Side-chain replacements in a minibinder against a Flavobacterium lipocalin-like protein

The target was a lipocalin-like domain-containing protein from Flavobacterium.

Target sequence: MKHKFLALGLAGLFMTSCSSDDDNSNNVNMSLLTTKKWYYVSDRVNGETIPYEDHETCGKDYVEFTTTGTVSHVDVWNCNGNTPETETIPGTYNVTGKNIVINMAGFTLGANVKRLTSETLVLESQYDYDEDGTPETVTQTYTSQP

Starting binder sequence: GMTEKQKKLLEELFNEILVVGRPASSLSPRMKRNSKEMLAFAEDVLENDPEVSEAMRAVLRRVVRYLRRLQ

Predicted starting complex, target first:
Amino acid sequence: MKHKFLALGLAGLFMTSCSSDDDNSNNVNMSLLTTKKWYYVSDRVNGETIPYEDHETCGKDYVEFTTTGTVSHVDVWNCNGNTPETETIPGTYNVTGKNIVINMAGFTLGANVKRLTSETLVLESQYDYDEDGTPETVTQTYTSQP
Amino acid sequence: GMTEKQKKLLEELFNEILVVGRPASSLSPRMKRNSKEMLAFAEDVLENDPEVSEAMRAVLRRVVRYLRRLQ
């Protein structure tokens, strides 16, 4: 009885932990996406990773998604002493499968959610940086850790 | 207002600043070549065009702050 119960519990624990924490589904985990501030970390294009360098000492820049379909890009552009001065660019977003479409200030931006965990968001998009008619894959990495 | 060239350049800056999050020192060569023109454009719209949406004004203010780092 005890060995049967322990074996079932361990197997269930492994399956539950692997399934619940892994973003391998065909859909974005909306509770992870919408409950965090996503601070800029770096981008990667053409094999080069470039760190985000525009954070202020009094506060960091981030993107935030709501459950009501709004998205905000928050820029901490100045420190008044230790008080951050911020500006928010508002927008809307829609998620279909793993794709996010953002509408902001009359622009439409599309990306694929490459990775989403409790600490990390990675977006992937296509953009023609070198104007050769062939878009490059760009990845953006964000952290939920301030 | 906005010419087709200015609209395209602004859309590209918006992608580089907001989607990519690229620092000003790492802007693409095309954006660097056009940065003085785009800065002057953004400043002119902010000062002289009352019909631009508040969301676009916020974008333009961020573009101005961003491009001034190159100057």

All structures and changes in binding described here were predicted by computation, not measured.

1. V20->S/R30->H left predicted affinity about where it was in the starting design. Binder V20 had rested against target D43, Y129 and V138 and made a backbone hydrogen bond to Q140, whereas the smaller serine only grazed this patch. Histidine at position 30 still touched target E131 but lacked arginine's salt bridge. These losses appeared tolerable, and the starting design remained the current lead.

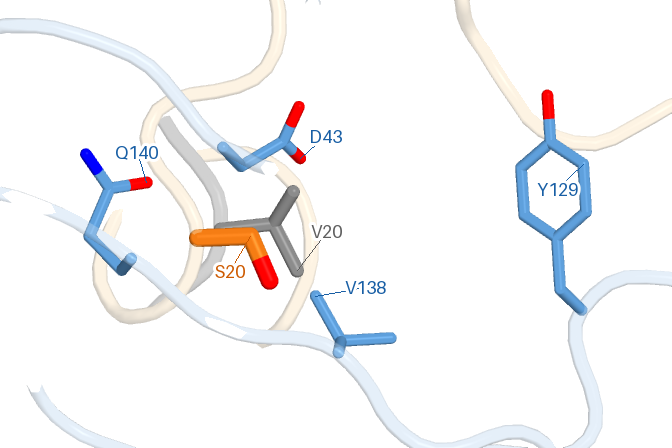
V20->S is shown with the old side chain in gray, the new one in orange, and target D43, Y129, V138 and Q140 in blue. Each close-up shows one of several predicted models, with close polar atoms joined by dashes; the description keeps to bonds found in a majority of the models.

2. R30->H alone was computed to be neutral and was not kept. Here the histidine had no lasting contact with the target, so the original salt bridge to target E131 probably contributed little, as is common for ion pairs that compete with water.

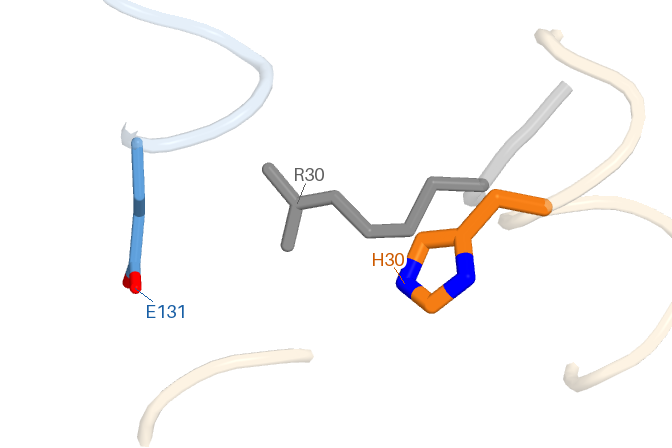
R30->H is shown with target E131.

3. With Y66->N, predicted affinity rose. The tyrosine in binder helix 3 had only brushed target D54, but the shorter asparagine formed a hydrogen bond to it. Elsewhere, binder E16 gained a hydrogen bond to target Y127, and the backbone of binder S26 gained one to Y129, suggesting a better fit beyond the replaced site. This variant became the current lead.

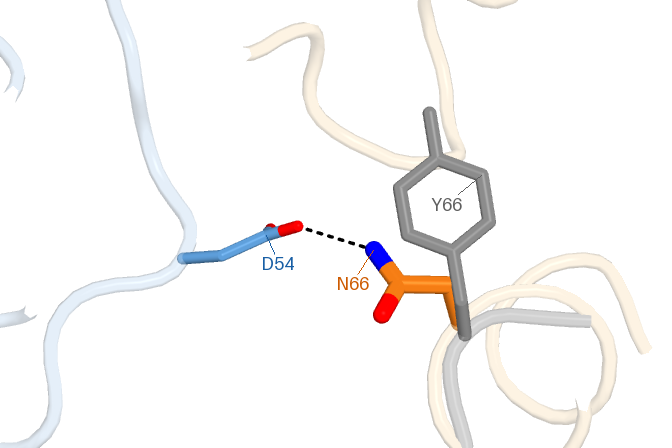
Y66->N is shown with target D54.

4. P23->L/A58->E was predicted to bind far worse. Binder P23, in a loop, had lain against target I50 and E53, and A58 in helix 3 against target E87. The variant could not be placed reliably on the target, so its contacts were unknown. A loosened loop or repulsion between the glutamates was plausible, but neither could be singled out.

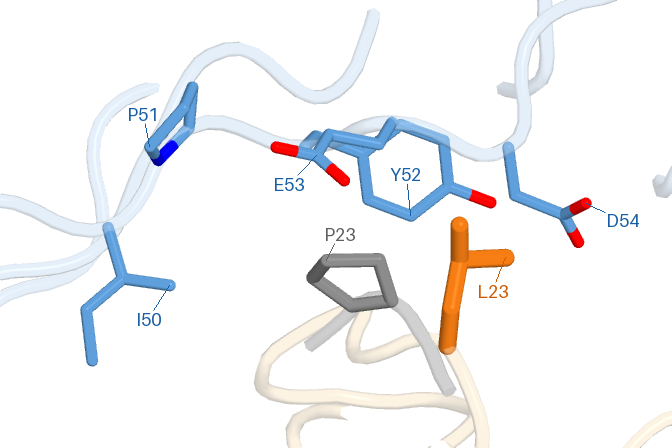
P23->L is shown with target I50, P51, Y52, E53 and D54.

5. E11->P underperformed the current lead in silico. Proline met target F107 just as glutamate had, although binder A55 lost contact with target P90. Because proline cannot donate a backbone hydrogen bond, it may have distorted helix 1 and altered how the binder sat.

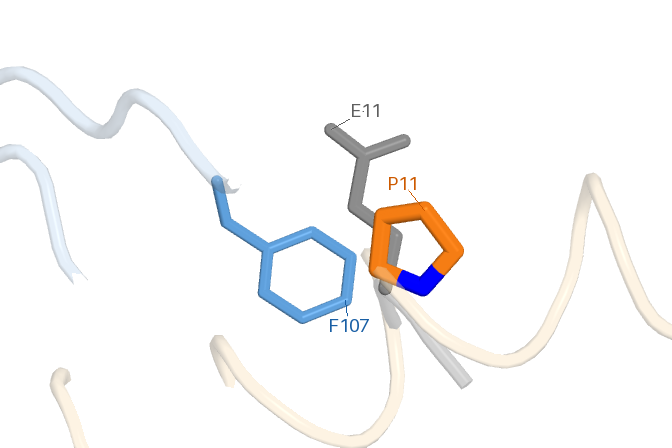
E11->P is shown with target F107.

6. F14->Q/L18->F was computed to be strongly unfavorable. In helix 1, binder F14 had spanned target M104, F107 and L109, of which the polar glutamine reached only F107. The bulkier residue at position 18 retained target I89 but lost H73 and the backbone hydrogen bond to Y40. Both replacements eroded a largely nonpolar contact, and either could have driven the decline.

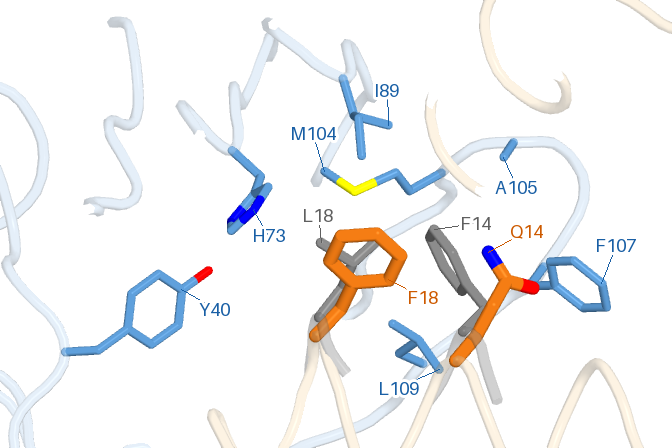
F14->Q/L18->F is shown with target Y40, H73, I89, M104, F107 and L109.

7. Predicted affinity fell with G21->A/L27->R. Both binder loop positions had made only glancing contacts. The arginine formed a salt bridge to target E53, while the alanine skimmed D43. However, binder V20 parted from target D43 and Q140, and binder R22 lost its hydrogen bond to Y129. The new ion pair apparently failed to compensate for disturbing its neighbors.

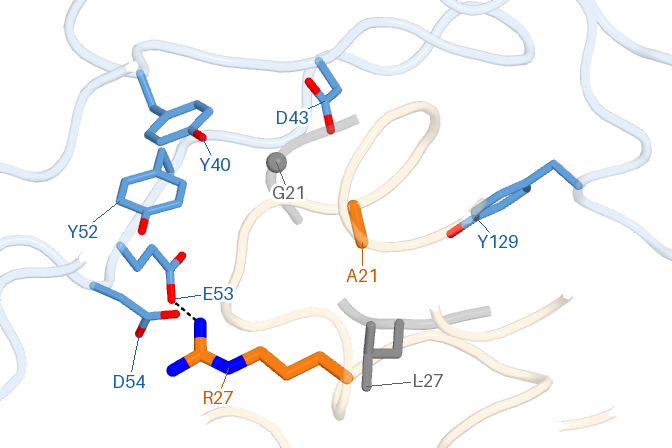
G21->A/L27->R is shown with target Y40, D43, Y52, E53 and Y129.

8. L10->H was predicted to bind much worse. The leucine in binder helix 1 had leaned on target F107, but histidine found no stable partner. Binder F14 also lost target L109, and V20 lost target D43 and V138. Although binder R62 gained a hydrogen bond to target H73, the pattern suggested that a nonpolar residue at position 10 helped seat the whole helix.

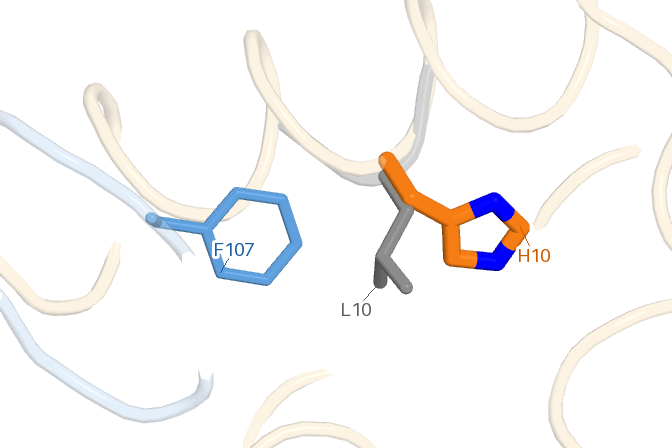
L10->H is shown with target F107.

9. V19->H/R61->Y was computed to be unfavorable. Binder position 19 traded a nonpolar contact with target L109 and a backbone hydrogen bond to Y142 for a hydrogen bond to Q140. In helix 3, tyrosine supplied nothing in place of the salt bridge from binder R61 to target E87. The binder also shifted on the target, further obscuring each replacement's share.

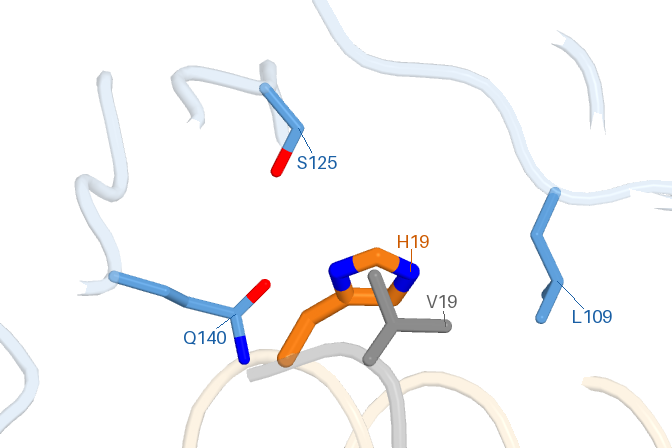
V19->H is shown with target L109, S125 and Q140.

10. R30->E lowered predicted affinity. In the current lead, this helix 2 arginine touched target E131 and made a backbone hydrogen bond to it. Glutamate brought a negative charge beside that carboxylate, and the salt bridge from binder R33 to E131 disappeared. Since histidine had been tolerated, repulsion was a likelier cause than the absence of arginine.

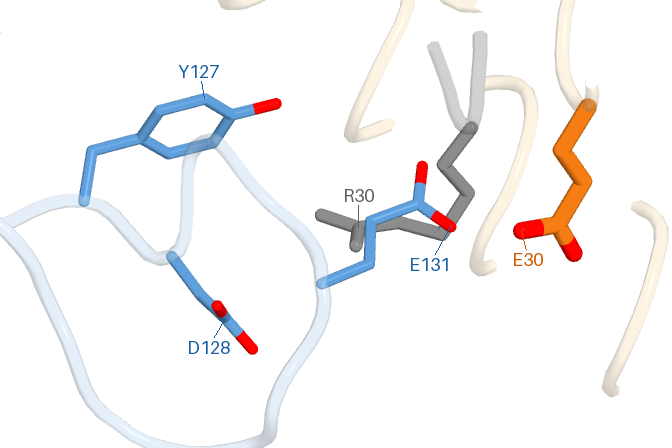
R30->E is shown with target Y127, D128 and E131.

11. L10->V/N15->F performed on a par with the current lead in silico and was not carried forward. Valine preserved the contact with target F107 that histidine had lost, and phenylalanine took over asparagine's contact with target Y127. A smaller aliphatic residue thus seemed acceptable at binder position 10, although opposing effects of the two replacements could have cancelled.

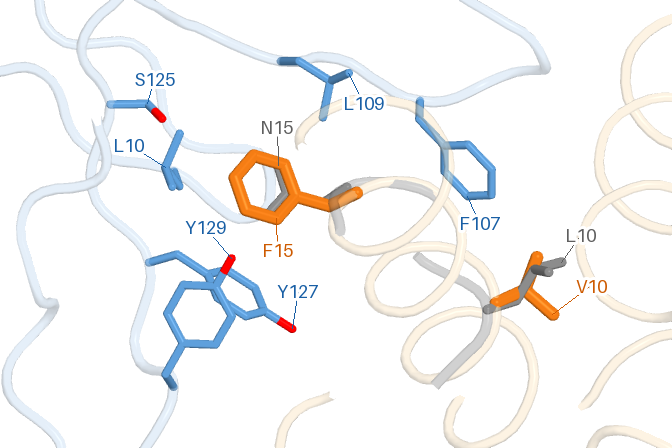
L10->V/N15->F is shown with target F107, L109, S125, Y127 and Y129.

12. With L10->Q, predicted affinity fell sharply. Glutamine did not maintain the contact with target F107, binder F14 again lost target L109, and binder L18 lost its backbone hydrogen bond to target Y40. The resemblance to the histidine variant strengthened the inference that this aromatic ring needed a hydrophobic partner at position 10.

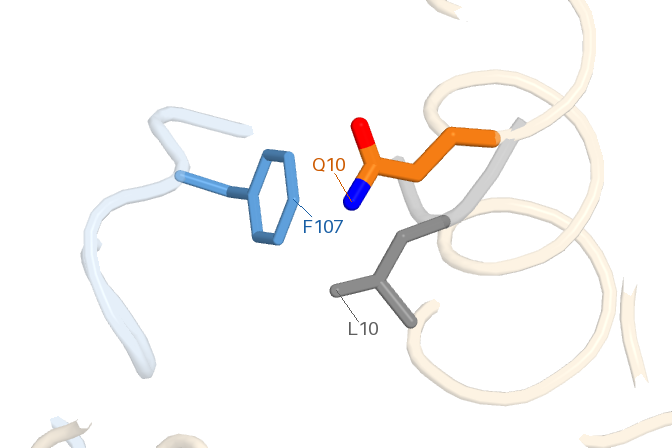
L10->Q is shown with target F107.

13. K7->Y/N15->F outperformed the current lead in silico. Binder K7 had not engaged the target consistently, whereas tyrosine reached target F107 and extended the contact face of helix 1. Phenylalanine at position 15 lay against target Y127, as asparagine had. Pairing aromatic rings may have buried more nonpolar surface, but neither replacement was tested alone. Both were carried forward.

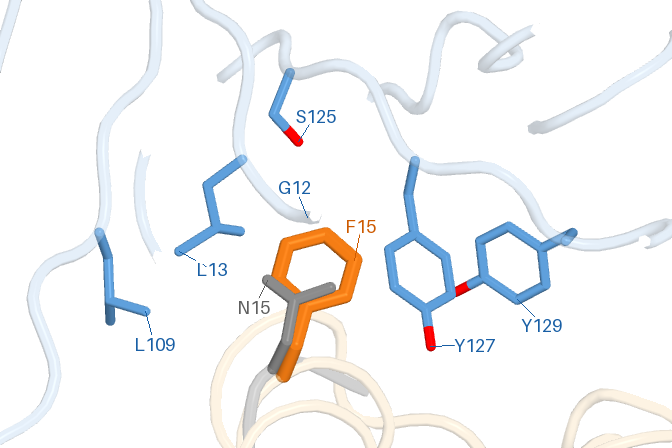
N15->F is shown with target L109, S125, Y127 and Y129.

14. V20->F/M56->H made no appreciable difference to predicted binding. Binder position 20 exchanged target D43 for Y127 while retaining V138 and Q140. In helix 3, position 56 gave up target F107 for a hydrogen bond to the backbone of A105. The exchanges may have been minor or may have offset each other, and the current lead stood.

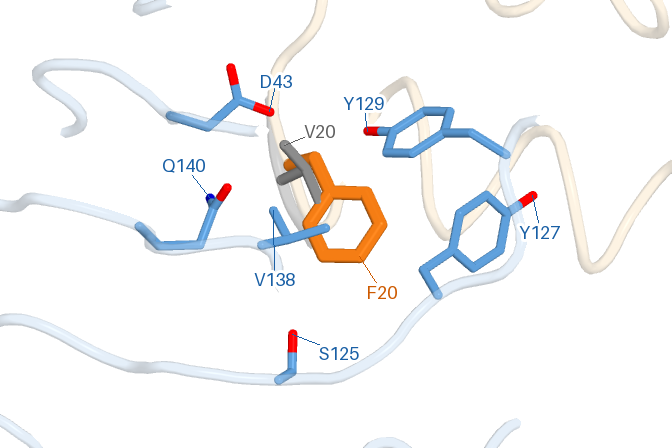
V20->F is shown with target D43, Y127, V138 and Q140.

15. L18->I/R62->K was computed to be favorable. Isoleucine preserved leucine's contacts with target H73 and I89 and its backbone hydrogen bond to Y40. Lysine retained salt bridges to target D54 and D75 but lost arginine's links to Y52 and D61. The contacts did not explain the gain, and neither replacement could be credited separately. This variant became the current lead.

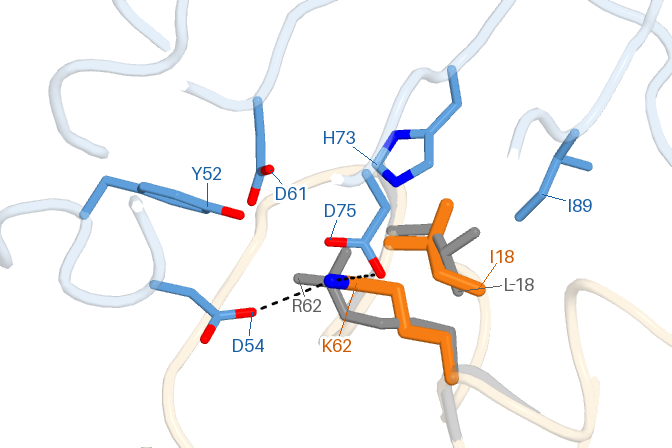
L18->I/R62->K is shown with target Y52, D54, D61, H73, D75 and I89.

16. V19->L left predicted affinity essentially unchanged and was not adopted. Leucine still met target L109, while the backbone hydrogen bond moved from target Q140 to Y142. This site late in binder helix 1 seemed to accept a slightly larger aliphatic group without benefiting from it.

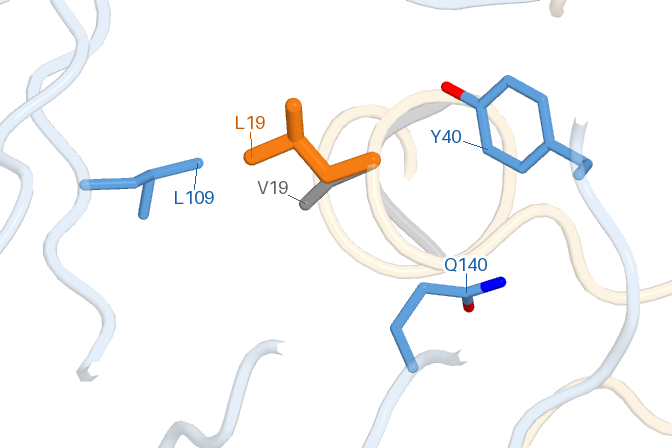
V19->L is shown with target Y40, L109 and Q140.

17. E12->P/I18->N was predicted to bind worse. Proline kept only a faint contact with target Y127, from which binder E16 also separated. Asparagine stayed against target I89, but its backbone bonded to H73 instead of Y40. Strain from proline in helix 1 and a polar amide beside a nonpolar residue were both possible causes.

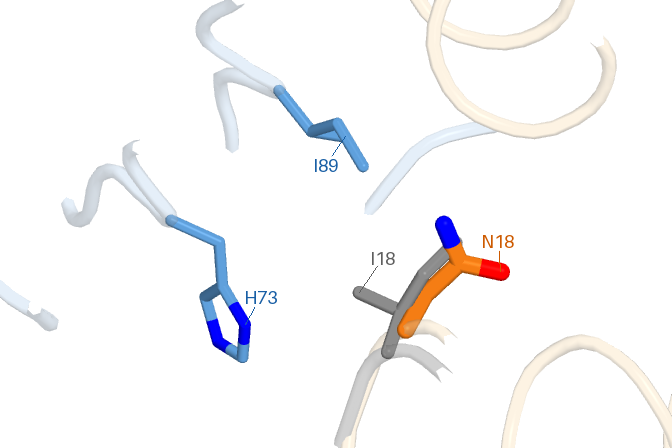
I18->N is shown with target H73 and I89.

18. I18->H underperformed in silico. Histidine retained the backbone hydrogen bond to target Y40 and the contact with I89, but no longer rested against H73. The backbone bond alone therefore seemed insufficient, and an aliphatic side chain probably fitted this site better than a flat, polar ring.

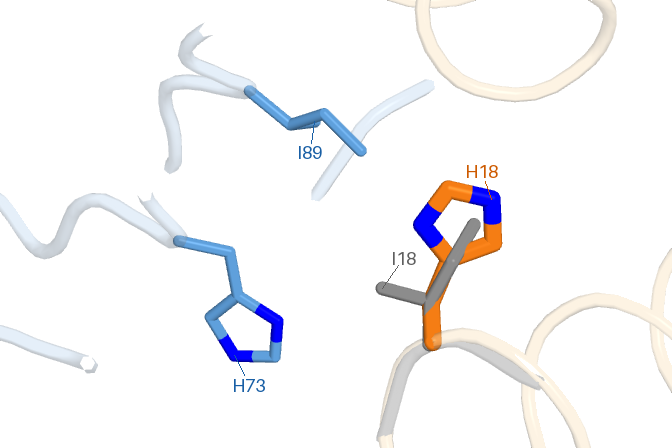
I18->H is shown with target H73 and I89.

19. E16->M/G21->W was computed to be highly unfavorable. Methionine stayed beside target Y127 but lost glutamate's hydrogen bond to it and the contact with Y129. Where glycine had scarcely reached target Y52, tryptophan spread across Y40, S42, D43, Y52, Q140 and Y142. Binder I18 lost its backbone bond to target Y40, and V20 lost target D43. The large ring may have displaced its neighbors, though its effect could not be separated from methionine's.

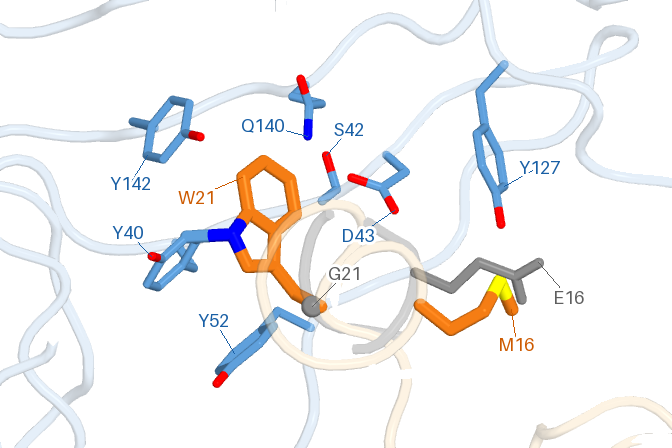
E16->M/G21->W is shown with target Y40, S42, D43, Y52, Y127, Q140 and Y142.

The best design was variant 15, which carried K7->Y/N15->F/L18->I/R62->K/Y66->N. It was predicted to bind far better than the starting design, and its interface was modelled with confidence.

Final binder sequence: GMTEKQYKLLEELFFEIIVVGRPASSLSPRMKRNSKEMLAFAEDVLENDPEVSEAMRAVLRKVVRNLRRLQ

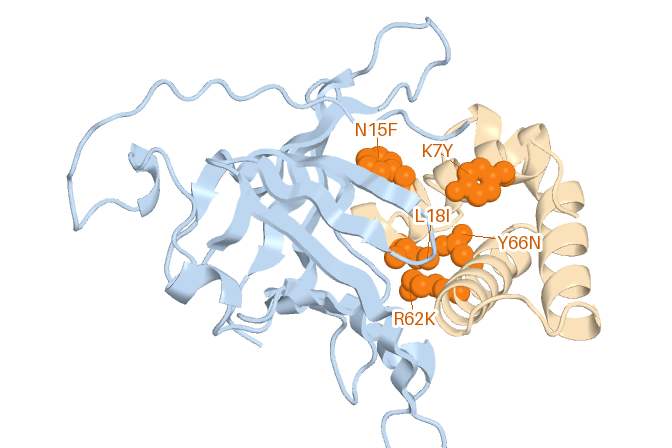
The final complex is shown with the target in pale blue, the binder in pale orange and the replaced side chains as orange spheres.

The predictions favored a hydrophobic face on binder helix 1, set against target I89, M104, F107 and L109. The clearest preferences were for aliphatic side chains at binder position 10 (leucine, possibly valine) and position 18 (isoleucine or leucine). Valine or leucine served at 19. Aromatic residues at 7, 14 and 15 completed this face and extended it to target Y127, although the evidence for them came only from paired replacements.

Around this core, the favored designs matched the target's acidic surface with positive charge. Binder R61, K62, R65 and R69 faced target D54, D75 and E87, while binder R22 paired with target D43 and binder R33 with target E131. Asparagine was preferred to tyrosine at binder position 66, though its hydrogen bond to target D54 was not evident in the final complex. Binder position 20 appeared tolerant of both small and large residues.

The predictions disfavored polar side chains at binder positions 10 and 18, proline within helix 1, and negative charge at position 30. Paired replacements also argued, less directly, for retaining binder E16, G21 and P23. Added contacts were no guarantee of higher predicted affinity, particularly when established ones were lost alongside them.